# Antibody variants against a Sphingobacterium NTF2 family protein

A lysine on a target helix sat where both antibody chains met, with a heavy-chain phenylalanine against it, a light-chain glutamate pairing with its charge and a light-chain lysine close by. It belonged to a nuclear transport factor 2 (NTF2) family protein from Sphingobacterium, the target for a series of antibody Fv variants. All structures and outcomes here were predicted by computation, and none was checked experimentally.

Target sequence: MTTLVKTFALAGLLLTSSVSLFASEGKAPKSSEKELNKSNVENVVDAYINGTVKGETTYLNQLFDNSFTQRTQSNPTQEPIGKSAYIKHLKNLDGITYQCEVDYQMLEKSDNYSLAKVTLDFENFTRTDYVTMIQGKNGWSVKEVNSVFKNK

Starting antibody: VH: QVQLQQSGPRLVRPSQTLSLTCAISGDSVDNEYAVHSWIRQSPSRGLEWLGRTVYNRSPMNKYAVSVESRITVNPDTSRNQFTLQLNSVTPEDTALYYCARFEFNLSTETTDFYWGQGTLVTVSS VL: QSALTQPASVSGSPGQSITISCTGTSSVMGNYPFLHWYQQHPDKAPKVLLYEVSKRPSGVSSRFSGSKSGNTASLTISGLQAEDQADYHCQSRDSSNNWVFGGGTKLTVL

In silico complex, binder last:
Amino acid sequence: MTTLVKTFALAGLLLTSSVSLFASEGKAPKSSEKELNKSNVENVVDAYINGTVKGETTYLNQLFDNSFTQRTQSNPTQEPIGKSAYIKHLKNLDGITYQCEVDYQMLEKSDNYSLAKVTLDFENFTRTDYVTMIQGKNGWSVKEVNSVFKNK
Amino acid sequence: QVQLQQSGPRLVRPSQTLSLTCAISGDSVDNEYAVHSWIRQSPSRGLEWLGRTVYNRSPMNKYAVSVESRITVNPDTSRNQFTLQLNSVTPEDTALYYCARFEFNLSTETTDFYWGQGTLVTVSS
Amino acid sequence: QSALTQPASVSGSPGQSITISCTGTSSVMGNYPFLHWYQQHPDKAPKVLLYEVSKRPSGVSSRFSGSKSGNTASLTISGLQAEDQADYHCQSRDSSNNWVFGGGTKLTVL
Repeated sequence: MTTLVKTFALAGLLLTSSVSLFASEGKAPKSSEKELNKSNVENVVDAYINGTVKGETTYLNQLFDNSFTQRTQSNPTQEPIGKSAYIKHLKNLDGITYQCEVDYQMLEKSDNYSLAKVTLDFENFTRTDYVTMIQGKNGWSVKEVNSVFKNK
Repeated sequence: QVQLQQSGPRLVRPSQTLSLTCAISGDSVDNEYAVHSWIRQSPSRGLEWLGRTVYNRSPMNKYAVSVESRITVNPDTSRNQFTLQLNSVTPEDTALYYCARFEFNLSTETTDFYWGQGTLVTVSS
Repeated sequence: QSALTQPASVSGSPGQSITISCTGTSSVMGNYPFLHWYQQHPDKAPKVLLYEVSKRPSGVSSRFSGSKSGNTASLTISGLQAEDQADYHCQSRDSSNNWVFGGGTKLTVL
């Protein structure tokens, strides 16, 4: 149970008292004010997997950098997909959980740049996402995804 | 100028399988931004969504809870069509059946809506 | 037992404005991107009039406009014309990702 992950360390109480105290208690609306912990790049990779594989759309706007692009290498004539269009596409697929095994490994992890290789293993093919992440003022975010498909 | 053309039987006997085909022209069923659906209409239930498929190297399907145990929607990329199979039909499945394609345009972030002409299917002995 | 409630019928005279309502629960009406309006003439397939509450496709008259307040969406037809006589359906998506349609509203142009 990761309840403590979203919680209020005493040191963080000032930030939460100005924002989360009022924002957290509507009913109905998505918790768009609920914050993704972007200080840890592995949290960003987990949120990427949850958002793109499990249809968990809560953090999509926080997850992607405003200049985000996605490309599929097997279709080189397609223009790169920007943040707004990609999020809307993912929301159009909301409620579909991919039937695949998923894992990732960090290929590069430095102070301002990280690269993850996310593998989605389907019955008849594999999709690999090369997830480029950058660290900005608000923590880590996904800057670019390049997707590669390989038939088995 | 995408167009959807339906075909299939107008009369099906109870307990049999209802099979309908929706042929697509002007674009491919193999388009991850296009949702292909079957929807039916009857006086007692109005418009009722049955299921949808999205194709991205394999079909990804979602079915209405009310029919999910009896329905299959199959895209066929080689013939550029998608089909409906509804098993174990009863007279309550009598309806006007439509296929539809809702297509998201990446560059404009708009949606285009296409409907087939409709096929009236009667389930009767 | 539609999750979306529409009046069964509405009438108006040429030139008038009329409004058709579509009401549901917050879980159904909170799905902004999937709230659509269709016009259906007799013996014809539905035709989209508005999508995502208020977006108008190319070729649809600006006499058709849409809005949403709370759990009620509204389709407004201004400058009513004889050819507007048709059935009107709203659509959304429920929390289980089923597409849901309203029961439909018959518009009669007097």

That lysine was target Lys88. Numbering runs sequentially along each chain, without an antibody scheme. Each round was compared with the working design, the best variant up to that point.

## 1. Light-chain p.Pro33Glu

Pro33, in CDR-L1, had no steady contact with the target. The calculation favored glutamate, which entered the working design. Glu33 formed a salt bridge with target Lys91, while the pose shifted and heavy-chain Glu109 lost a backbone hydrogen bond to target Lys88. Engaging Lys91 from a previously idle position probably helped.

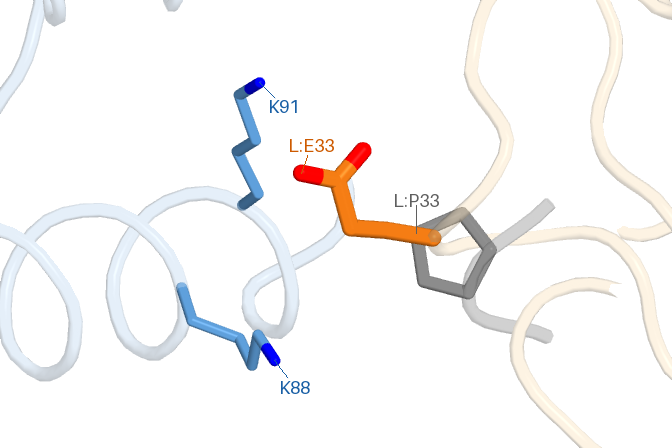
Light-chain p.Pro33Glu near target Lys88 and Lys91, with the old side chain gray, the new one orange and target residues blue. These views use one predicted model apiece and draw its polar contacts as dashes; only those that persist from model to model count as bonds in the text.

## 2. Light-chain p.Asn97Gly

In CDR-L3, Asn97 rested against target Asp94. Glycine made little difference to the calculation and was not kept. The contact vanished and the pose moved, suggesting that this side chain contributed little.

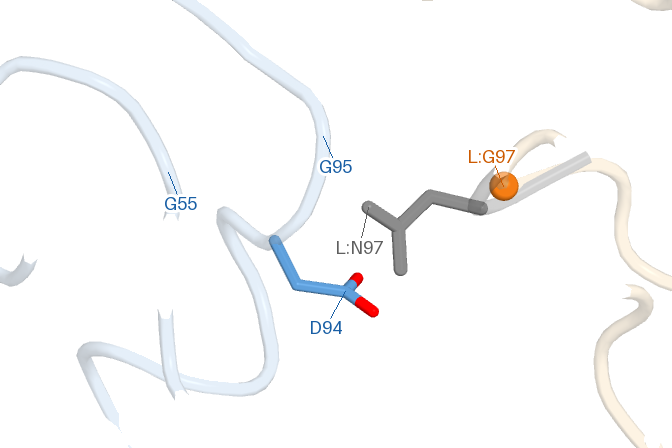
Light-chain p.Asn97Gly with target Gly55, Asp94 and Gly95.

## 3. Heavy-chain p.Arg57Tyr + p.Phe104Trp + p.Leu106Pro + light-chain p.Asn31Ser

Heavy-chain Arg57 lay against target Phe125 and Phe149, Phe104 against target Ala85 and Lys88, and Leu106 against target Ile81. Light-chain Asn31 had no steady partner. The combination was disfavored and set aside.

In a shifted pose, Tyr57 retained only Phe149, Trp104 retained only Lys88, and Pro106 merely grazed Ala85. Ser31 remained unengaged, and heavy-chain Glu109 lost its packing against Ala85. Thinner packing was a plausible cause, though no single substitution could be blamed.

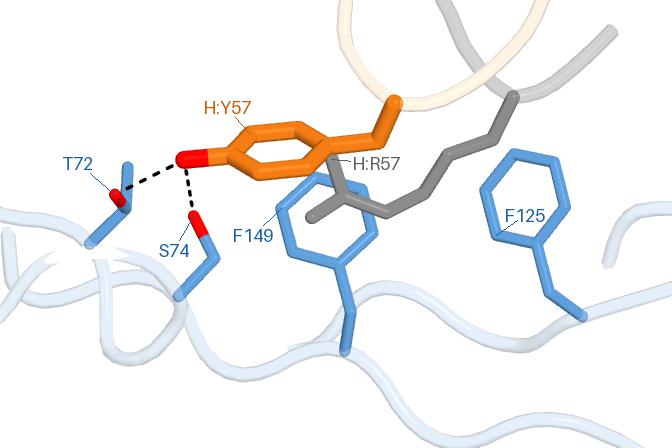
Heavy-chain p.Arg57Tyr with target Thr72, Ser74, Phe125 and Phe149.

## 4. Light-chain p.Phe34Trp

Phe34, in CDR-L1, leaned on target Lys91. The calculation had no real preference between the two rings, so phenylalanine stayed. Tryptophan reached both Lys91 and Asn92 on the target as the pose adjusted, but the added surface apparently brought no net benefit.

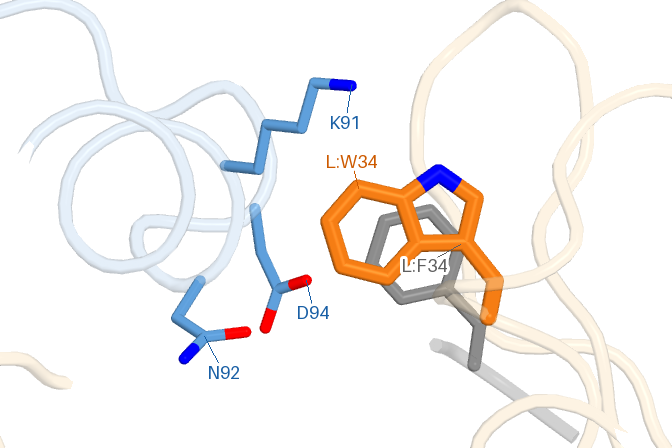
Light-chain p.Phe34Trp with target Lys91, Asn92 and Asp94.

## 5. Light-chain p.Phe34Leu

The same ring on target Lys91 was next exchanged for a branched aliphatic side chain. Leucine was disfavored and dropped. It only brushed target Lys91 and Asn92 in an altered pose. The cost may have come from that particular rearrangement as much as from the reduced contact.

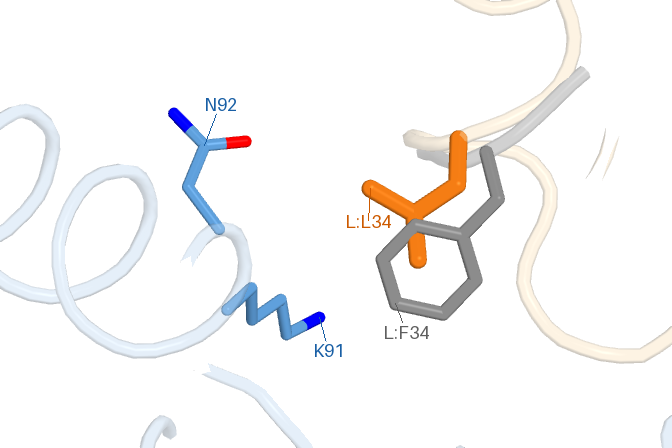
Light-chain p.Phe34Leu near target Lys91 and Asn92, with the old binder laid onto the new pose.

## 6. Light-chain p.Glu33Leu

Glu33 held the salt bridge to target Lys91. Leucine came out about level, leaving glutamate in place. Leu33 packed against the same lysine, whose charged tip sits on a long hydrocarbon stem. This suggested that either kind of contact would serve, or that part of the gain in round 1 came from removing proline.

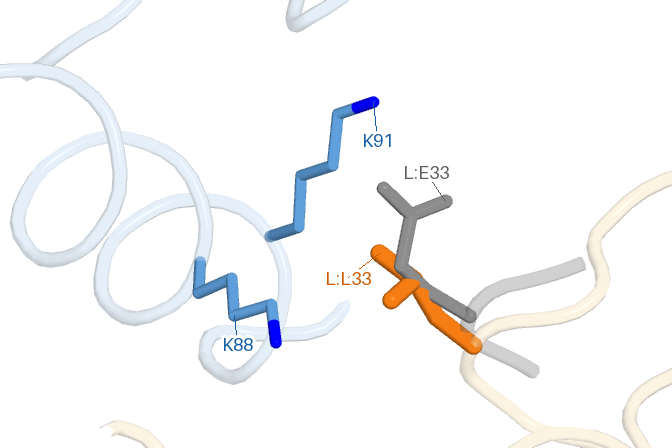
Light-chain p.Glu33Leu with target Lys88 and Lys91.

## 7. Heavy-chain p.Arg52Asp

From CDR-H2, Arg52 donated a hydrogen bond to the backbone of target Asp94. Aspartate was favored by the calculation and carried forward. The shorter, oppositely charged side chain made no steady target contact, so the contacts did not explain the gain.

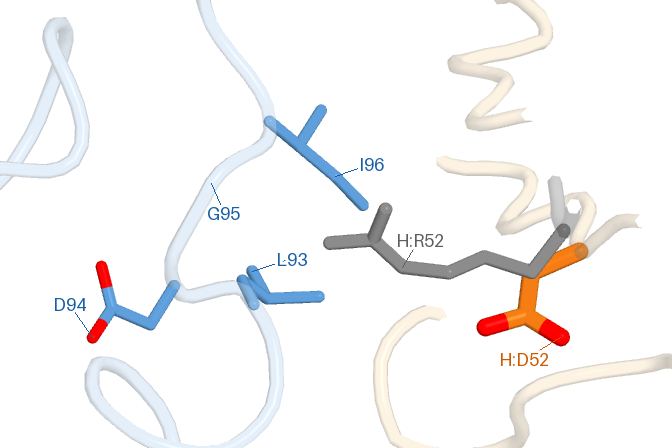
Heavy-chain p.Arg52Asp with target Leu93, Asp94, Gly95 and Ile96.

## 8. Heavy-chain p.Glu109Thr

Glu109, in CDR-H3, hydrogen-bonded to target Ser84 and packed against both Ser84 and Ala85. The calculation disfavored threonine, and glutamate remained. With the pose displaced, Thr109 made only glancing contact with target Ala85 and Lys88. It was probably too short to preserve the hydrogen bond to the helix.

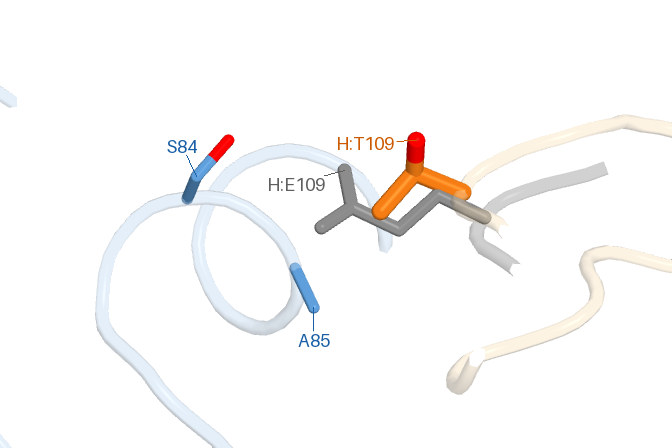
Heavy-chain p.Glu109Thr with target Ser84 and Ala85.

## 9. Heavy-chain p.Asp52Arg + p.Met60Gly + p.Leu106Pro + light-chain p.Asn97Gly

Heavy-chain Asp52 had no steady partner, Met60 lay on target Ile96 and Tyr98, and Leu106 met target Ile81. Light-chain Asn97 touched target Asp94 and Gly95. Together, the substitutions were favored, and all four entered the working design.

The restored Arg52 hydrogen-bonded to the backbone of target Asn92 and Asp94 and packed against Ile96. Pro106 kept the Ile81 contact, while both glycines only skimmed the target. Elsewhere, heavy-chain Ser58 settled against target Phe122 and Phe125, and heavy-chain Glu109 gained a salt bridge with target Lys88.

Removing bulk may have let the loops seat differently, but the credit belonged to the set. Arginine had lost to aspartate in round 7, and Gly97 alone had been neutral, so their value may have depended on their neighbors.

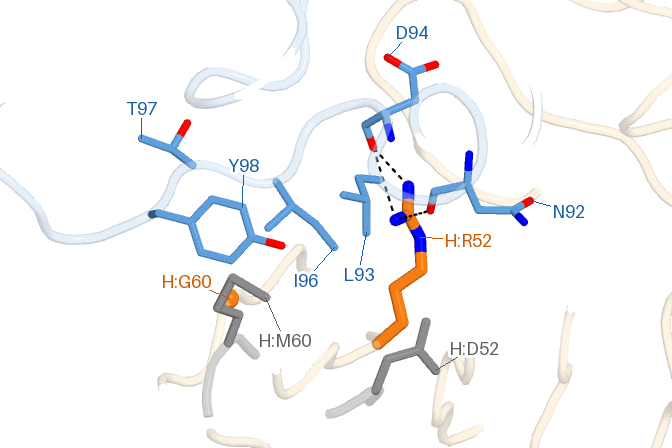
Heavy-chain p.Asp52Arg + p.Met60Gly with target Asn92, Leu93, Asp94, Ile96, Thr97 and Tyr98.

## 10. Light-chain p.Arg93Glu

Arg93, in CDR-L3, hydrogen-bonded to the backbone of target Lys91. Reversing its charge was disfavored, so arginine stayed. Glu93 sat near the similarly negative target Asp94, and heavy-chain Arg52 lost both its bond to target Asn92 and its packing on Ile96. Repulsion and the loss of a hydrogen-bond donor were the likely costs.

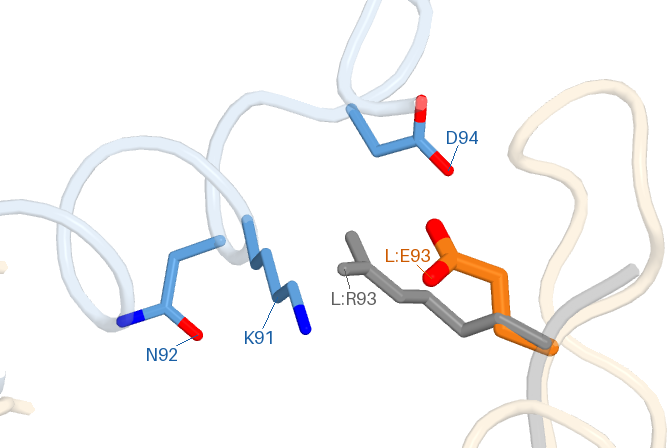
Light-chain p.Arg93Glu with target Lys91, Asn92 and Asp94.

## 11. Light-chain p.Ser96Ala

Ser96, also in CDR-L3, made faint contact with target Asp94 and Gly95. The calculation was essentially indifferent to alanine, which was not adopted. The pose shifted and Ala96 just grazed Gly95, implying that the serine hydroxyl had done little at this edge of the interface.

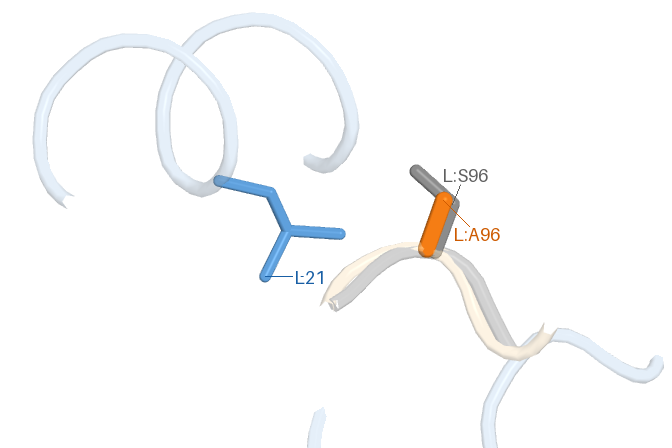
Light-chain p.Ser96Ala and target Leu21, with the old binder laid onto the new pose.

## 12. Heavy-chain p.Phe104Gln + light-chain p.Asn31Trp + p.Phe34Leu + p.Arg93Lys

Heavy-chain Phe104 covered target Ala85, Lys88 and His89. The three light-chain residues converged on target Lys91: Asn31 hydrogen-bonded to it, Phe34 packed against it and Arg93 bonded to its backbone. This variant was strongly disfavored and discarded.

The complex could not be modelled reliably, leaving no new contacts to interpret. Disturbing both chains' hold on the helical region at once may have been too much, although the individual effects could not be separated.

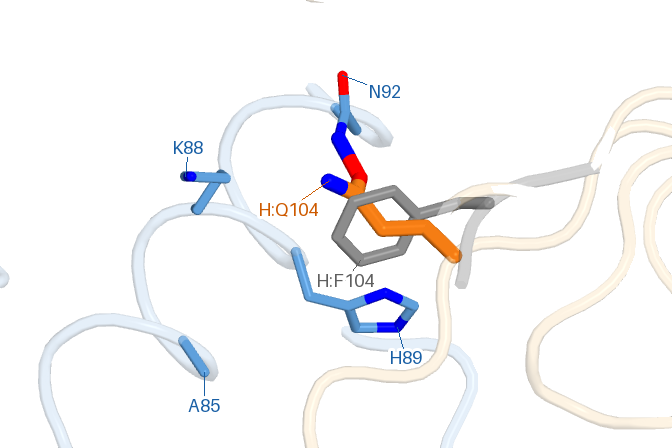
Heavy-chain p.Phe104Gln with target Ala85, Lys88, His89 and Asn92.

## 13. Light-chain p.Phe34Val

Phe34 still rested on target Lys91. Valine was neither favored nor disfavored, and the working design stood. Val34 had no steady contact, the pose moved, and light-chain Glu33 stopped packing against target Lys88. The ring therefore seemed dispensable here. The contacts did not explain why valine was tolerated when leucine had not been, though the two were tried in different working designs.

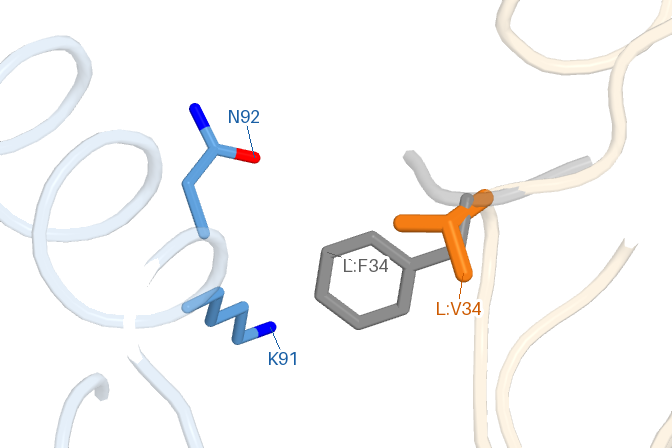
Light-chain p.Phe34Val with target Lys91 and Asn92.

## 14. Heavy-chain p.Glu32Leu + p.Val54Lys + p.Pro59Thr + light-chain p.Phe34His

Heavy-chain Glu32 and Pro59 lightly touched target His89 and Tyr98, respectively, while heavy-chain Val54 nestled against target Leu93 and Ile96. Light-chain Phe34 lay on target Lys91. The calculation disfavored this set by a wide margin, and it was not kept.

No trustworthy pose emerged. Placing a charged lysine against two hydrophobic side chains was one plausible problem, but that substitution was never tried alone.

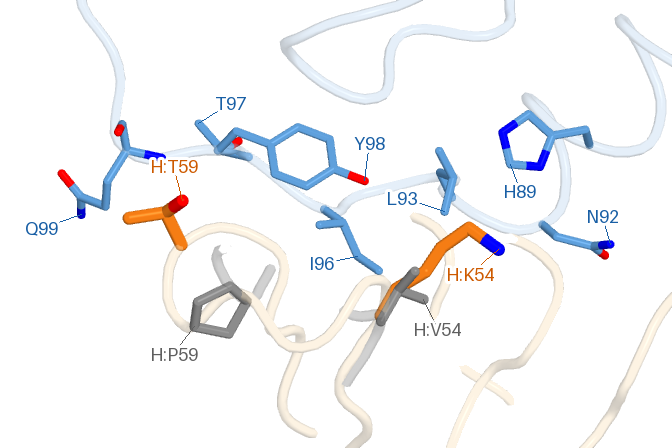
Heavy-chain p.Val54Lys + p.Pro59Thr near target His89, Leu93, Ile96 and Tyr98, with the variant laid onto the earlier design's pose.

## What the predictions favored

The best design overall came from round 9 and was strongly favored over the start, with a confidently predicted interface. Its net changes were heavy-chain p.Met60Gly + p.Leu106Pro and light-chain p.Pro33Glu + p.Asn97Gly.

Final antibody: VH: QVQLQQSGPRLVRPSQTLSLTCAISGDSVDNEYAVHSWIRQSPSRGLEWLGRTVYNRSPGNKYAVSVESRITVNPDTSRNQFTLQLNSVTPEDTALYYCARFEFNPSTETTDFYWGQGTLVTVSS VL: QSALTQPASVSGSPGQSITISCTGTSSVMGNYEFLHWYQQHPDKAPKVLLYEVSKRPSGVSSRFSGSKSGNTASLTISGLQAEDQADYHCQSRDSSGNWVFGGGTKLTVL

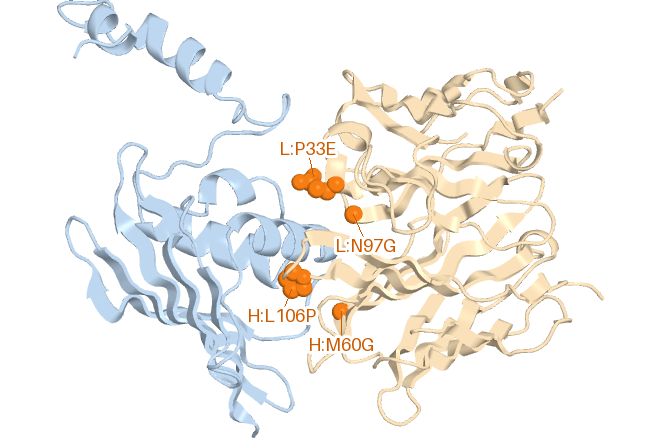
The final complex, with the target pale blue, the binder pale orange and side chains that differ from the start as orange spheres.

Along the target's helical region, the predictions favored a mix of packing and acidic partners. Heavy-chain Tyr33 and Phe104 laid aromatic rings against target His89, with Phe104 also covering Ala85 and Lys88. Heavy-chain Glu109 and light-chain Glu52 paired with target Lys88, and Glu109 had the length to reach Ser84 too. Target Lys91 accepted either glutamate or leucine at light-chain position 33, while its backbone took a hydrogen bond from light-chain Arg93.

Beyond the helix, the favored design relied on the heavy chain. Small, hydrophobic Val54 met target Leu93 and Ile96, Arg57 and Ser58 covered the target's phenylalanine patch, and Pro106 met target Ile81. Arg52 bonded to the target backbone, although it was favored only as part of a combination.

The predictions argued against an acid at light-chain position 93 beside target Asp94, shortening heavy-chain Glu109 to threonine, and leucine at light-chain position 34. They argued most strongly against combinations that included a polar or charged replacement for heavy-chain Phe104 or Val54.